The binder covered a patch of β-strands and adjoining loops on its target, a regulatory protein, where hydrophobic side chains lay among polar and charged ones. All the structures and outcomes here were computed by a structure prediction model, and none was tested experimentally.

Target sequence: MKLRIDTSAVSFICTRLPEQRIAFDTGQPKVDRETGQPLWQVQLMALDASGADVIAVTVPGDPSITVGQPTHVEGLVALPWSQEGRSGVAFRANSLRAAGAPLAGVITPPKVGPSSTSPSGTGKPVA

Starting binder, a 77-residue minibinder: SKERKAVKKLIDKEFDKMEKRLEKKGDEKNKTLVQNVRVIMLALLKMLSPSMVLKILDRLMKSLEKFFIQNKYFPPD

Co-folded model of the target and the binder:
């Protein structure tokens, strides 16, 4: 059963770079059966008046967003699951896209610009 | 403020503990997630009231712990 989520009072912020979903048994990209597009997963912080949660959202296509970026989420649905005494909620969206520049002071690994001359590798935070 | 500095200290304390635990387990993906979330929380502290940030922090820490236990980075299909 799909539960449609009203996101009009919810803000989303990307918390981890998007990753393409891979089928464990085949090593091949997972594909959306309806559209044929590769599936991507994004971890988002969902903020509302009562606090925040971290969720993982599956979306067809590469959302091209980065850490700390406010994110517009279209067609968010929750898929409750229960299996052998475990339960949880899977999330899917029709699309994810940037809703603004990343929050000030939040950076991703340097890929562009003058600071890319650093030789110390990826994942370096800047205060 | 005084309140904003106190909240910053709490954020740093809680995230230091969580990162150390994840580092000992060798959980690099969740360690990276936690590092990103800390930086986002510090950015939010500059934009939101300290009381709102505390509310976010309380709920968020519980959400992160559940996220680590349930499925390391992907829920079942």
């Amino acid at each position: 059963m799909k539960l449609r989520i009203d996101t009009s009072a919810v803000s989303f912020i990307c918390t981890r770079l998007p990753e393409q979903r891979i089928a464990f048994d085949t090593g091949q990209p997972k594909v959306d059966r309806e559209t044929g597009q590769p599936l991507w997963q994004v971890q988002l912080m969902a903020l509302d008046a009562s606090g925040a949660d971290v969720i993982a959202v599956t979306v067809p296509g590469d959302p091209s967003i980065t850490v700390g970026q406010p994110t517009h989420v279209e067609g968010l649905v929750a898929l409750p699951w229960s299996q052998e005494g475990r339960s949880g909620v899977a999330f899917r969206a029709n699309s994810l896209r940037a809703a603004g520049a990343p929050l000030a002071g939040v950076i991703t690994p340097p890929k562009v610009g003058p600071s890319s001359t650093s030789p110390s590798g990826t994942g370096k935070p800047v205060a | 403020s005084k309140e904003r500095k106190a909240v910053k200290k709490l954020i740093d304390k809680e995230f230091d503990k969580m990162e150390k635990r994840l580092e000992k387990k060798g959980d690099e993906k969740n360690k990276t997630l936690v590092q990103n979330v800390r930086v986002i929380m510090l950015a939010l502290l500059k934009m939101l009231s300290p009381s709102m940030v505390l509310k976010i922090l309380d709920r968020l820490m519980k959400s992160l712990e559940k996220f680590f236990i349930q499925n390391k980075y992907f829920p079942p299909d």

The binder's second helix lay across the target's Thr15, Met45, Leu103 and Val106, while its third helix followed the target from Ser50 to Ala56. Each variant was made from, and compared with, the best design up to that point, which I call the parent sequence. Substituted residues always belong to the binder.

Y73N replaced a tyrosine in the third helix that had no stable contact with the target. With this substitution, the binder was predicted to bind about as strongly as before, and the parent sequence stayed. The asparagine made no lasting contact either, so there was probably little to gain or lose.

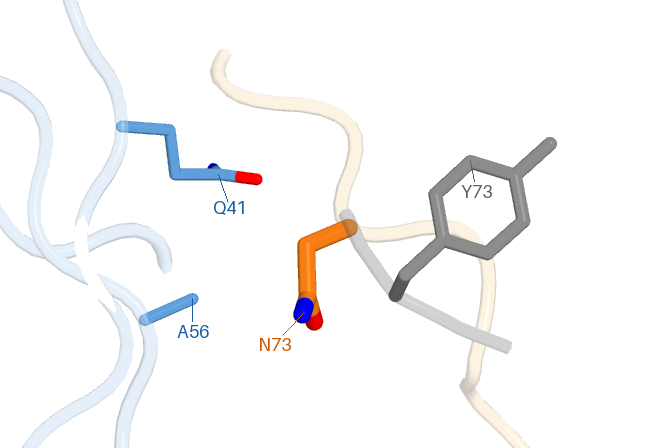
Y73N near the target's Gln41 and Ala56, with the old binder overlaid on the new pose, the old side chain in gray, the new one in orange and target residues in blue. In every panel, a dashed line is a polar contact in that particular model; a bond that most other predictions lack is treated as absent in the text.

V39P changed a second-helix valine that rested against the target's Val106. It was predicted to be neutral for binding and was not kept. Proline still touched Val106, and new contacts appeared from the binder's Lys29 and Leu44 to the target's Arg16 and Leu47, respectively. Proline usually strains a helix, so I would be cautious about this tolerance.

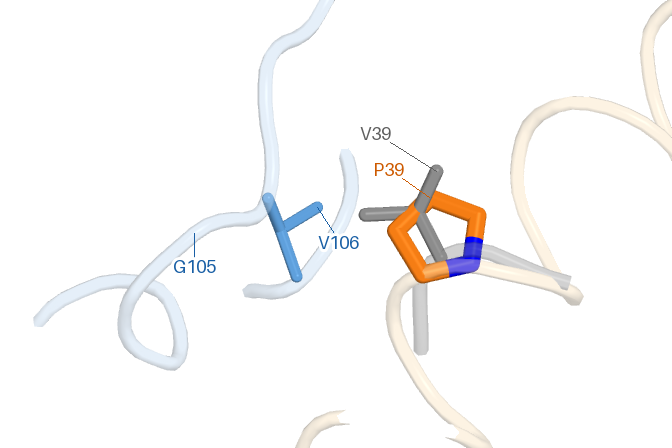
V39P beside the target's Gly105 and Val106.

N36D+S63A+D77E altered three polar contacts. Asn36 had hydrogen-bonded to the backbone of the target's Thr15 and touched Val67, Ser63 had bonded to the backbone of Val54 and touched Asp53, and Asp77 had paired with Lys30. The variant lost a great deal of predicted affinity and was dropped. The model could not place it reliably. Neither aspartate nor alanine has a side chain that donates a hydrogen bond, which may have mattered, but no single substitution could be blamed.

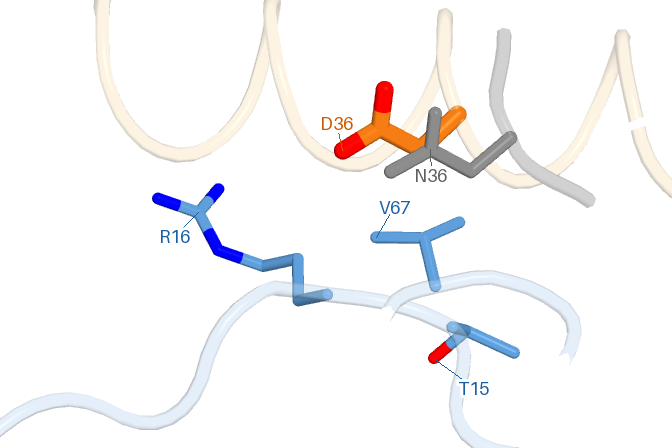
N36D with the target's Thr15, Arg16 and Val67.

K55E+I56H+Q70Y lay in the third helix, where Lys55 had touched the target's Ser50, Ile56 had sat against Gly51, and Gln70 had grazed Ser87 and Gly88. Introduced together, they gave a severely compromised predicted affinity and were discarded. His56 bonded to the backbone of the target's Asp48, and Tyr70 settled against Ser87 and Gly88. However, Glu55 made no stable contact, and the binder's Ile40 lost the target's Val106. An added acid near the target's Asp48 and Asp53 may have been unwelcome.

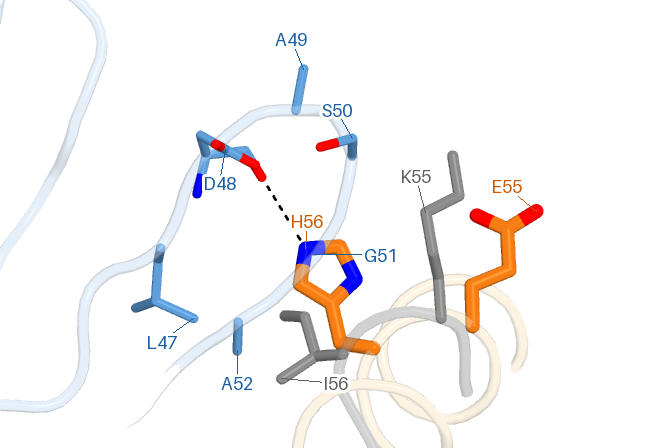
I56H and K55E beside the target's stretch from Leu47 to Ala52.

L33F+I69R+Y73D enlarged a leucine that lay against the target's Thr15 and Gln43, and put charges at two positions without stable contacts. So edited, the binder was expected to bind less strongly, and the parent sequence remained. Phe33 kept both contacts and reached the target's Val54, Arg69 found no partner, and Asp73 only brushed Arg86. The binder's Ile40 again lost the target's Val106, perhaps because the larger ring nudged the second helix.

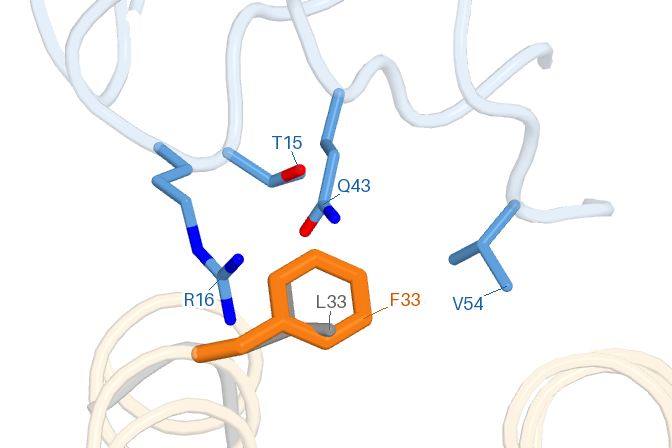
L33F among the target's Thr15, Arg16, Gln43 and Val54.

In K29I+I40D+F74L, Lys29 had formed a salt bridge with the target's Glu19 while lying against the like-charged Arg16. Ile40 had nestled among the target's Ile13, Thr15, Met45, Gly68 and Val106, and Phe74 had no stable contact. The combination was predicted to be very unfavorable for binding and was rejected. No trustworthy pose emerged. Burying an aspartate in a largely hydrophobic pocket was the likeliest cause, since a charge gives up its water there for little return, though it was not tested alone.

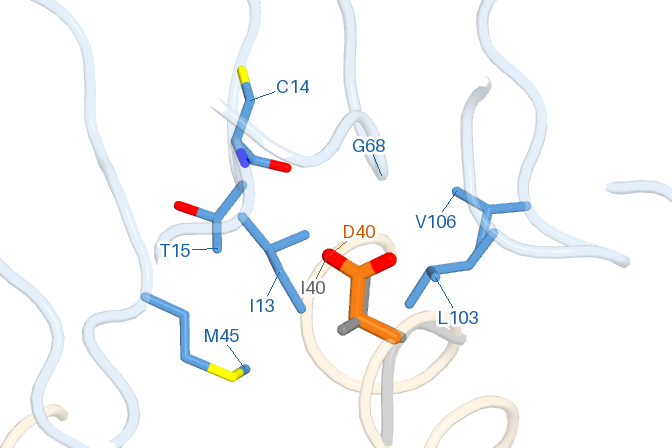
I40D overlaid on the earlier pose, among target residues including Ile13, Thr15, Met45 and Val106.

A43R+I56V+L60R changed three nonpolar contacts: Ala43 with the target's Leu103, Ile56 with Gly51, and Leu60 with Met45 and Ala52. This variant's computed affinity fell steeply, and it was set aside. Here too the model found no dependable placement. Two long, charged arginines probably fitted poorly where smaller hydrophobic side chains had met nonpolar surface.

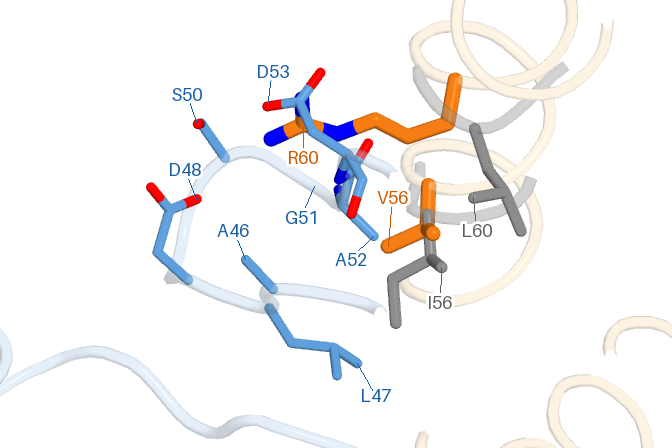
L60R and I56V overlaid on the earlier pose, along the target's Ala46 to Asp48 and Ser50 to Asp53.

L33Q+S63Y+P76I replaced the leucine on the target's Thr15 and Gln43, the serine bonded to Val54, and a loop proline resting on Trp81. The resulting affinity was predicted to be much poorer, so the parent sequence stood. Gln33 hydrogen-bonded to the target's Thr15 and Gln43, and Tyr63 retained a bond to the Val54 backbone, but Ile76 had no lasting contact. The whole binder shifted, and its Ile40, Lys55 and Leu64 lost the target's Val106, Ser50 and Val54, respectively. The new hydrogen bonds apparently did not repay the disturbed packing.

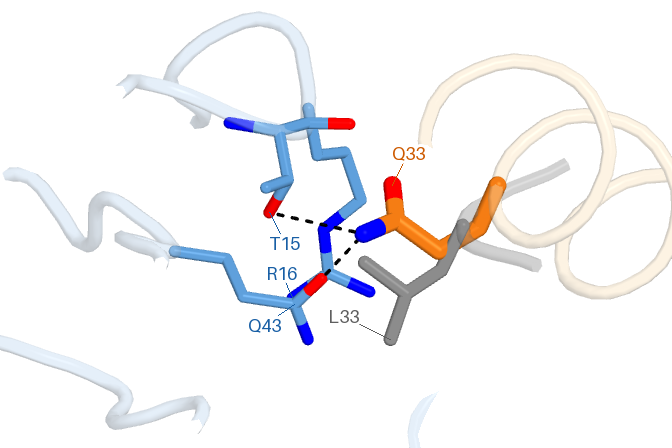
L33Q with the target's Thr15, Arg16 and Gln43.

K29T+V39K+M52Y replaced the lysine by the target's Arg16 and Glu19, the valine on Val106, and a methionine that only skimmed Asp48 and Ala49. With these substitutions, the binder was predicted to bind more strongly, and it became the parent sequence. Thr29 scarcely met the target's Arg16, Lys39 still lay against Val106, and Tyr52 hydrogen-bonded to the backbone of Asp48. The binder's Ile56 also gained the target's Ala52. Relief of the repulsion with Arg16 and the added hydrogen bond were both plausible contributors, but they could not be separated.

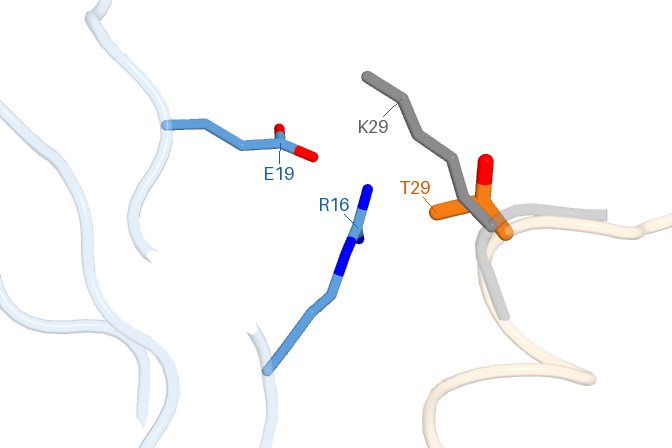
K29T beside the target's Arg16 and Glu19.

V37K changed a second-helix valine that sat against the target's Thr15. It was predicted to be unfavorable for binding and was not adopted. The lysine touched the target's Thr15, Met45 and Val54 and hydrogen-bonded to Gln43. Yet the binder's Leu33 lost its packing against Thr15, and Asn36 lost its bond to that residue's backbone. The long, charged side chain seemed to win its contacts at its neighbors' expense.

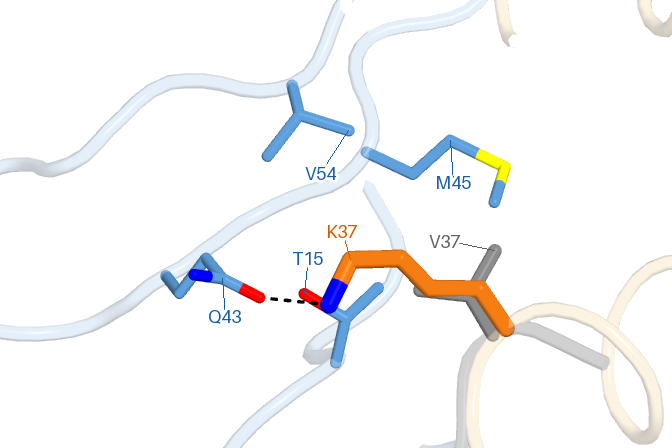
V37K among the target's Thr15, Gln43, Met45 and Val54.

T32D placed an acid at a second-helix position that had no stable target contact. The variant gained predicted affinity and took over as the parent sequence. Asp32 formed a salt bridge with the target's Arg16, and the binder's Leu33 now leaned on that arginine too, although Pro76 lost the target's Gln83. As this was a lone substitution, the gain belonged to it, most likely through pairing opposite charges without giving up a packing residue.

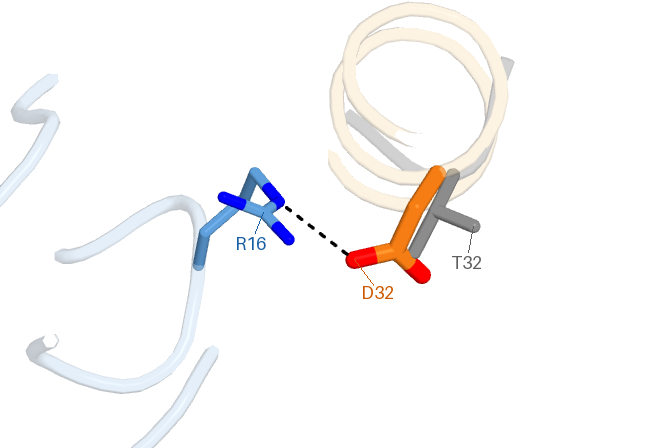
T32D beside the target's Arg16.

Y73N was tried again in this parent sequence, where Tyr73 now rested against the target's Arg86. Introduced here, it left the predicted affinity essentially conserved and was not carried forward. The asparagine only grazed the target's Trp81 and Arg86, suggesting that the tyrosine's contact was worth little.

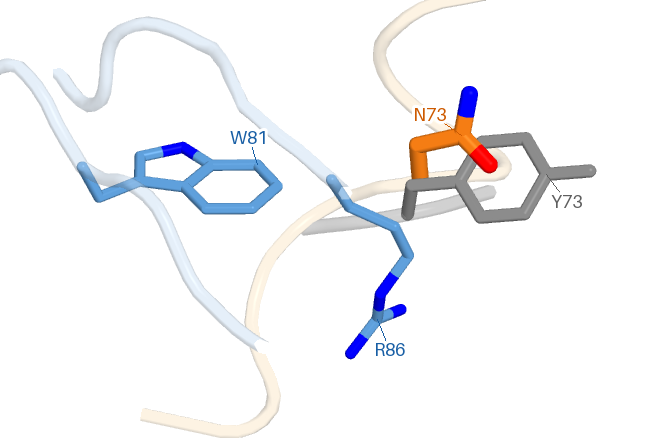
Y73N near the target's Trp81 and Arg86.

F74M changed a loop phenylalanine that now touched the target's Ala90. With methionine there, the binder was expected to bind about as strongly, and the parent sequence was unchanged. Met74 had no persistent contact, so this edge of the interface also appeared to contribute little.

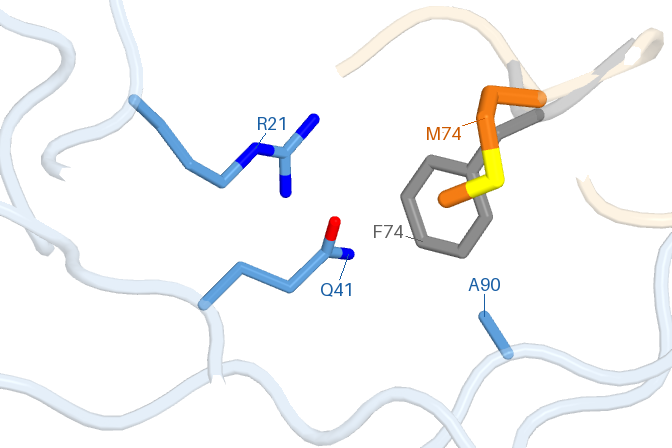
F74M near the target's Arg21, Gln41 and Ala90.

K62P+F68A+Y73N changed two third-helix residues with no stable target contact, along with the tyrosine on the target's Arg86. The set was predicted to be unfavorable for binding and was left behind. Pro62 and Ala68 stayed clear of the target, while Asn73 made a backbone hydrogen bond with Trp81. The contacts did not explain the decline. Since Y73N alone had been neutral, I suspected damage to the binder's fold, from a mid-helix proline or the loss of a large hydrophobic side chain.

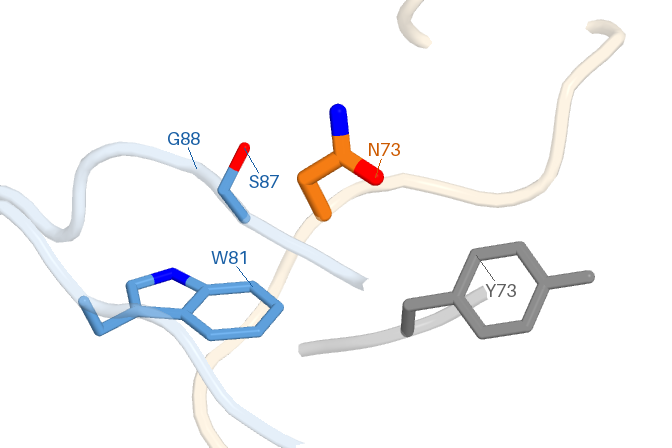
Y73N near the target's Trp81, Ser87 and Gly88, with the old binder overlaid on the new pose.

In M47E+Y52M+F67Q, Met47 had touched the target's Leu103, Tyr52 had bonded to the Asp48 backbone, and Phe67 had covered Gln43, Val54, Ile55 and Ala56. The variant roughly kept its predicted affinity and did not replace the parent sequence. Glu47 had no stable contact, and Met52 and Gln67 met the target only lightly. The contacts offered no good explanation for this tolerance, but it argued against any of the three old side chains being essential.

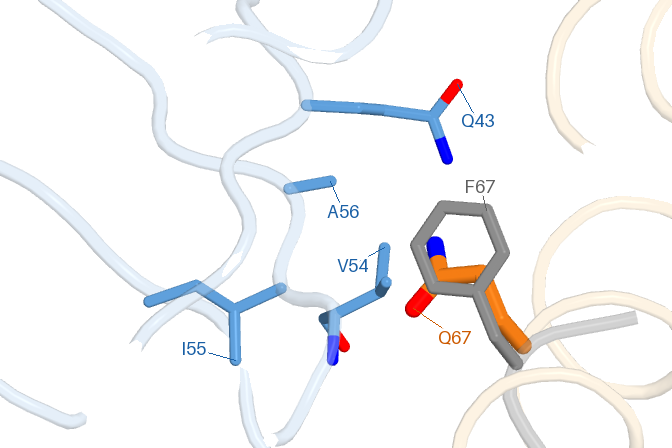
F67Q over the target's Gln43, Val54, Ile55 and Ala56.

L48Y changed a loop leucine with no lasting target contact. It gave a computed affinity much like that of the parent sequence, which was retained. The tyrosine also stayed off the target, which probably explained the indifference, although the binder's Leu44 lost the target's Leu103.

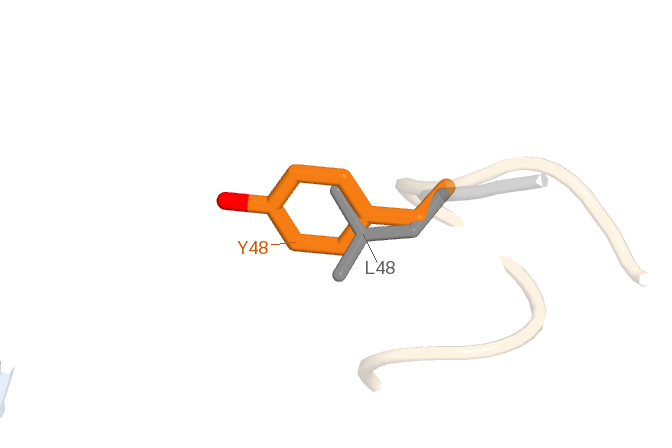
L48Y, with no target residue close enough to be drawn.

N36R+L60M+P75V replaced the asparagine that bonded to the target's Thr15 and touched Val67, the leucine on Ala52, and a proline on Trp81. Thus edited, the binder was predicted to bind far less strongly, and the variant was discarded. Met60 spread across the target's Met45, Ala52, Asp53 and Val54, but Val75 made no stable contact. Arg36 kept Val67 without the backbone bond, and the salt bridge from the binder's Asp32 to the target's Arg16 disappeared. Losing these neighboring polar links probably outweighed the added packing.

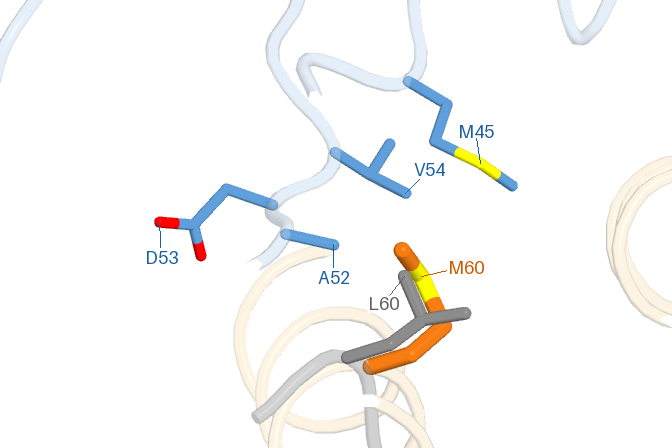
L60M against the target's Met45, Ala52, Asp53 and Val54.

I40V+A43G+R59K trimmed the isoleucine in the hydrophobic pocket, the alanine on the target's Leu103, and an arginine that paired with Asp48 and Asp53, bonded to Ser50 and touched Gly51. It was predicted to be strongly unfavorable for binding and was not kept. Val40 reached only the target's Ile13 and Met45, Gly43 merely skimmed Leu103 and Ala104, and Lys59 bonded to the Ser50 backbone without either salt bridge. Each change looked mild, but together they seemed to loosen the grip of both helices.

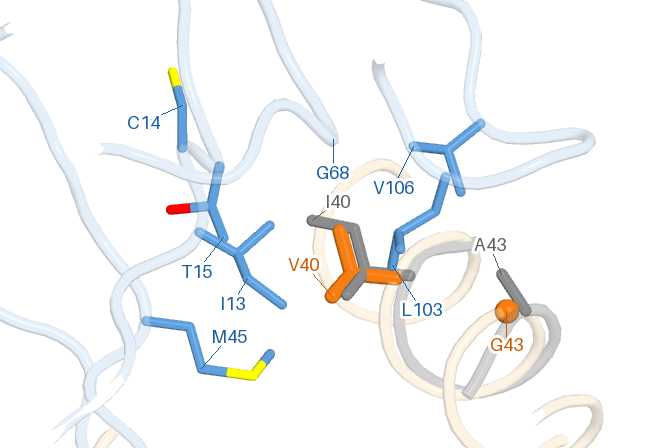
I40V and A43G with target residues including Ile13, Met45, Leu103 and Val106.

V37A shortened the valine against the target's Thr15. This variant lost predicted affinity, and the parent sequence stayed. Alanine hardly reached the target's Thr15 and Met45, and small gains elsewhere did not compensate. With lysine also having fared worse, the position appeared to suit a medium-sized nonpolar side chain.

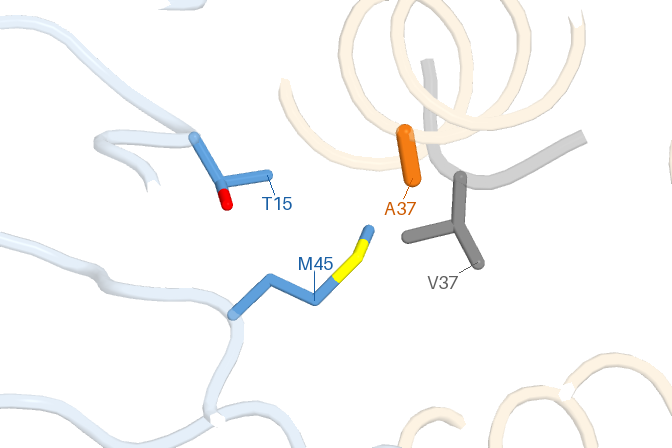
V37A near the target's Thr15 and Met45.

The best design overall carried K29T+T32D+V39K+M52Y. It had a confidently modelled interface and was predicted to bind far better than the starting binder.

Final sequence: SKERKAVKKLIDKEFDKMEKRLEKKGDETNKDLVQNVRKIMLALLKMLSPSYVLKILDRLMKSLEKFFIQNKYFPPD

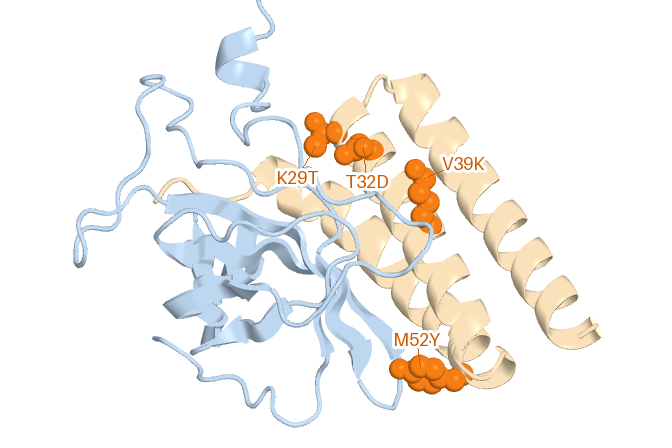
The final complex, with the target in pale blue, the binder in pale orange and the side chains that differ from the start as orange spheres.

The predictions favored a hydrophobic center bordered by well-matched polar contacts. Single substitutions gave the firmest evidence: an aspartate at binder position 32 to meet the target's Arg16, and valine rather than alanine or lysine at 37, against Thr15. Combined substitutions suggested keeping the binder's Ile40 in the pocket by the target's Ile13, Met45 and Val106, small Ala43 against Leu103, and leucines at 33 and 60. They also supported the binder's Asn36 and Ser63 as partners for the target's backbone, and Arg59 for its Asp48 and Asp53. Binder positions 48, 73 and 74 were forgiving, and 39, 47, 52 and 67 appeared to allow some variety. The predictions argued against putting charges on the nonpolar center, shrinking well-fitted side chains, disrupting the third helix, and adding contacts that displaced existing ones.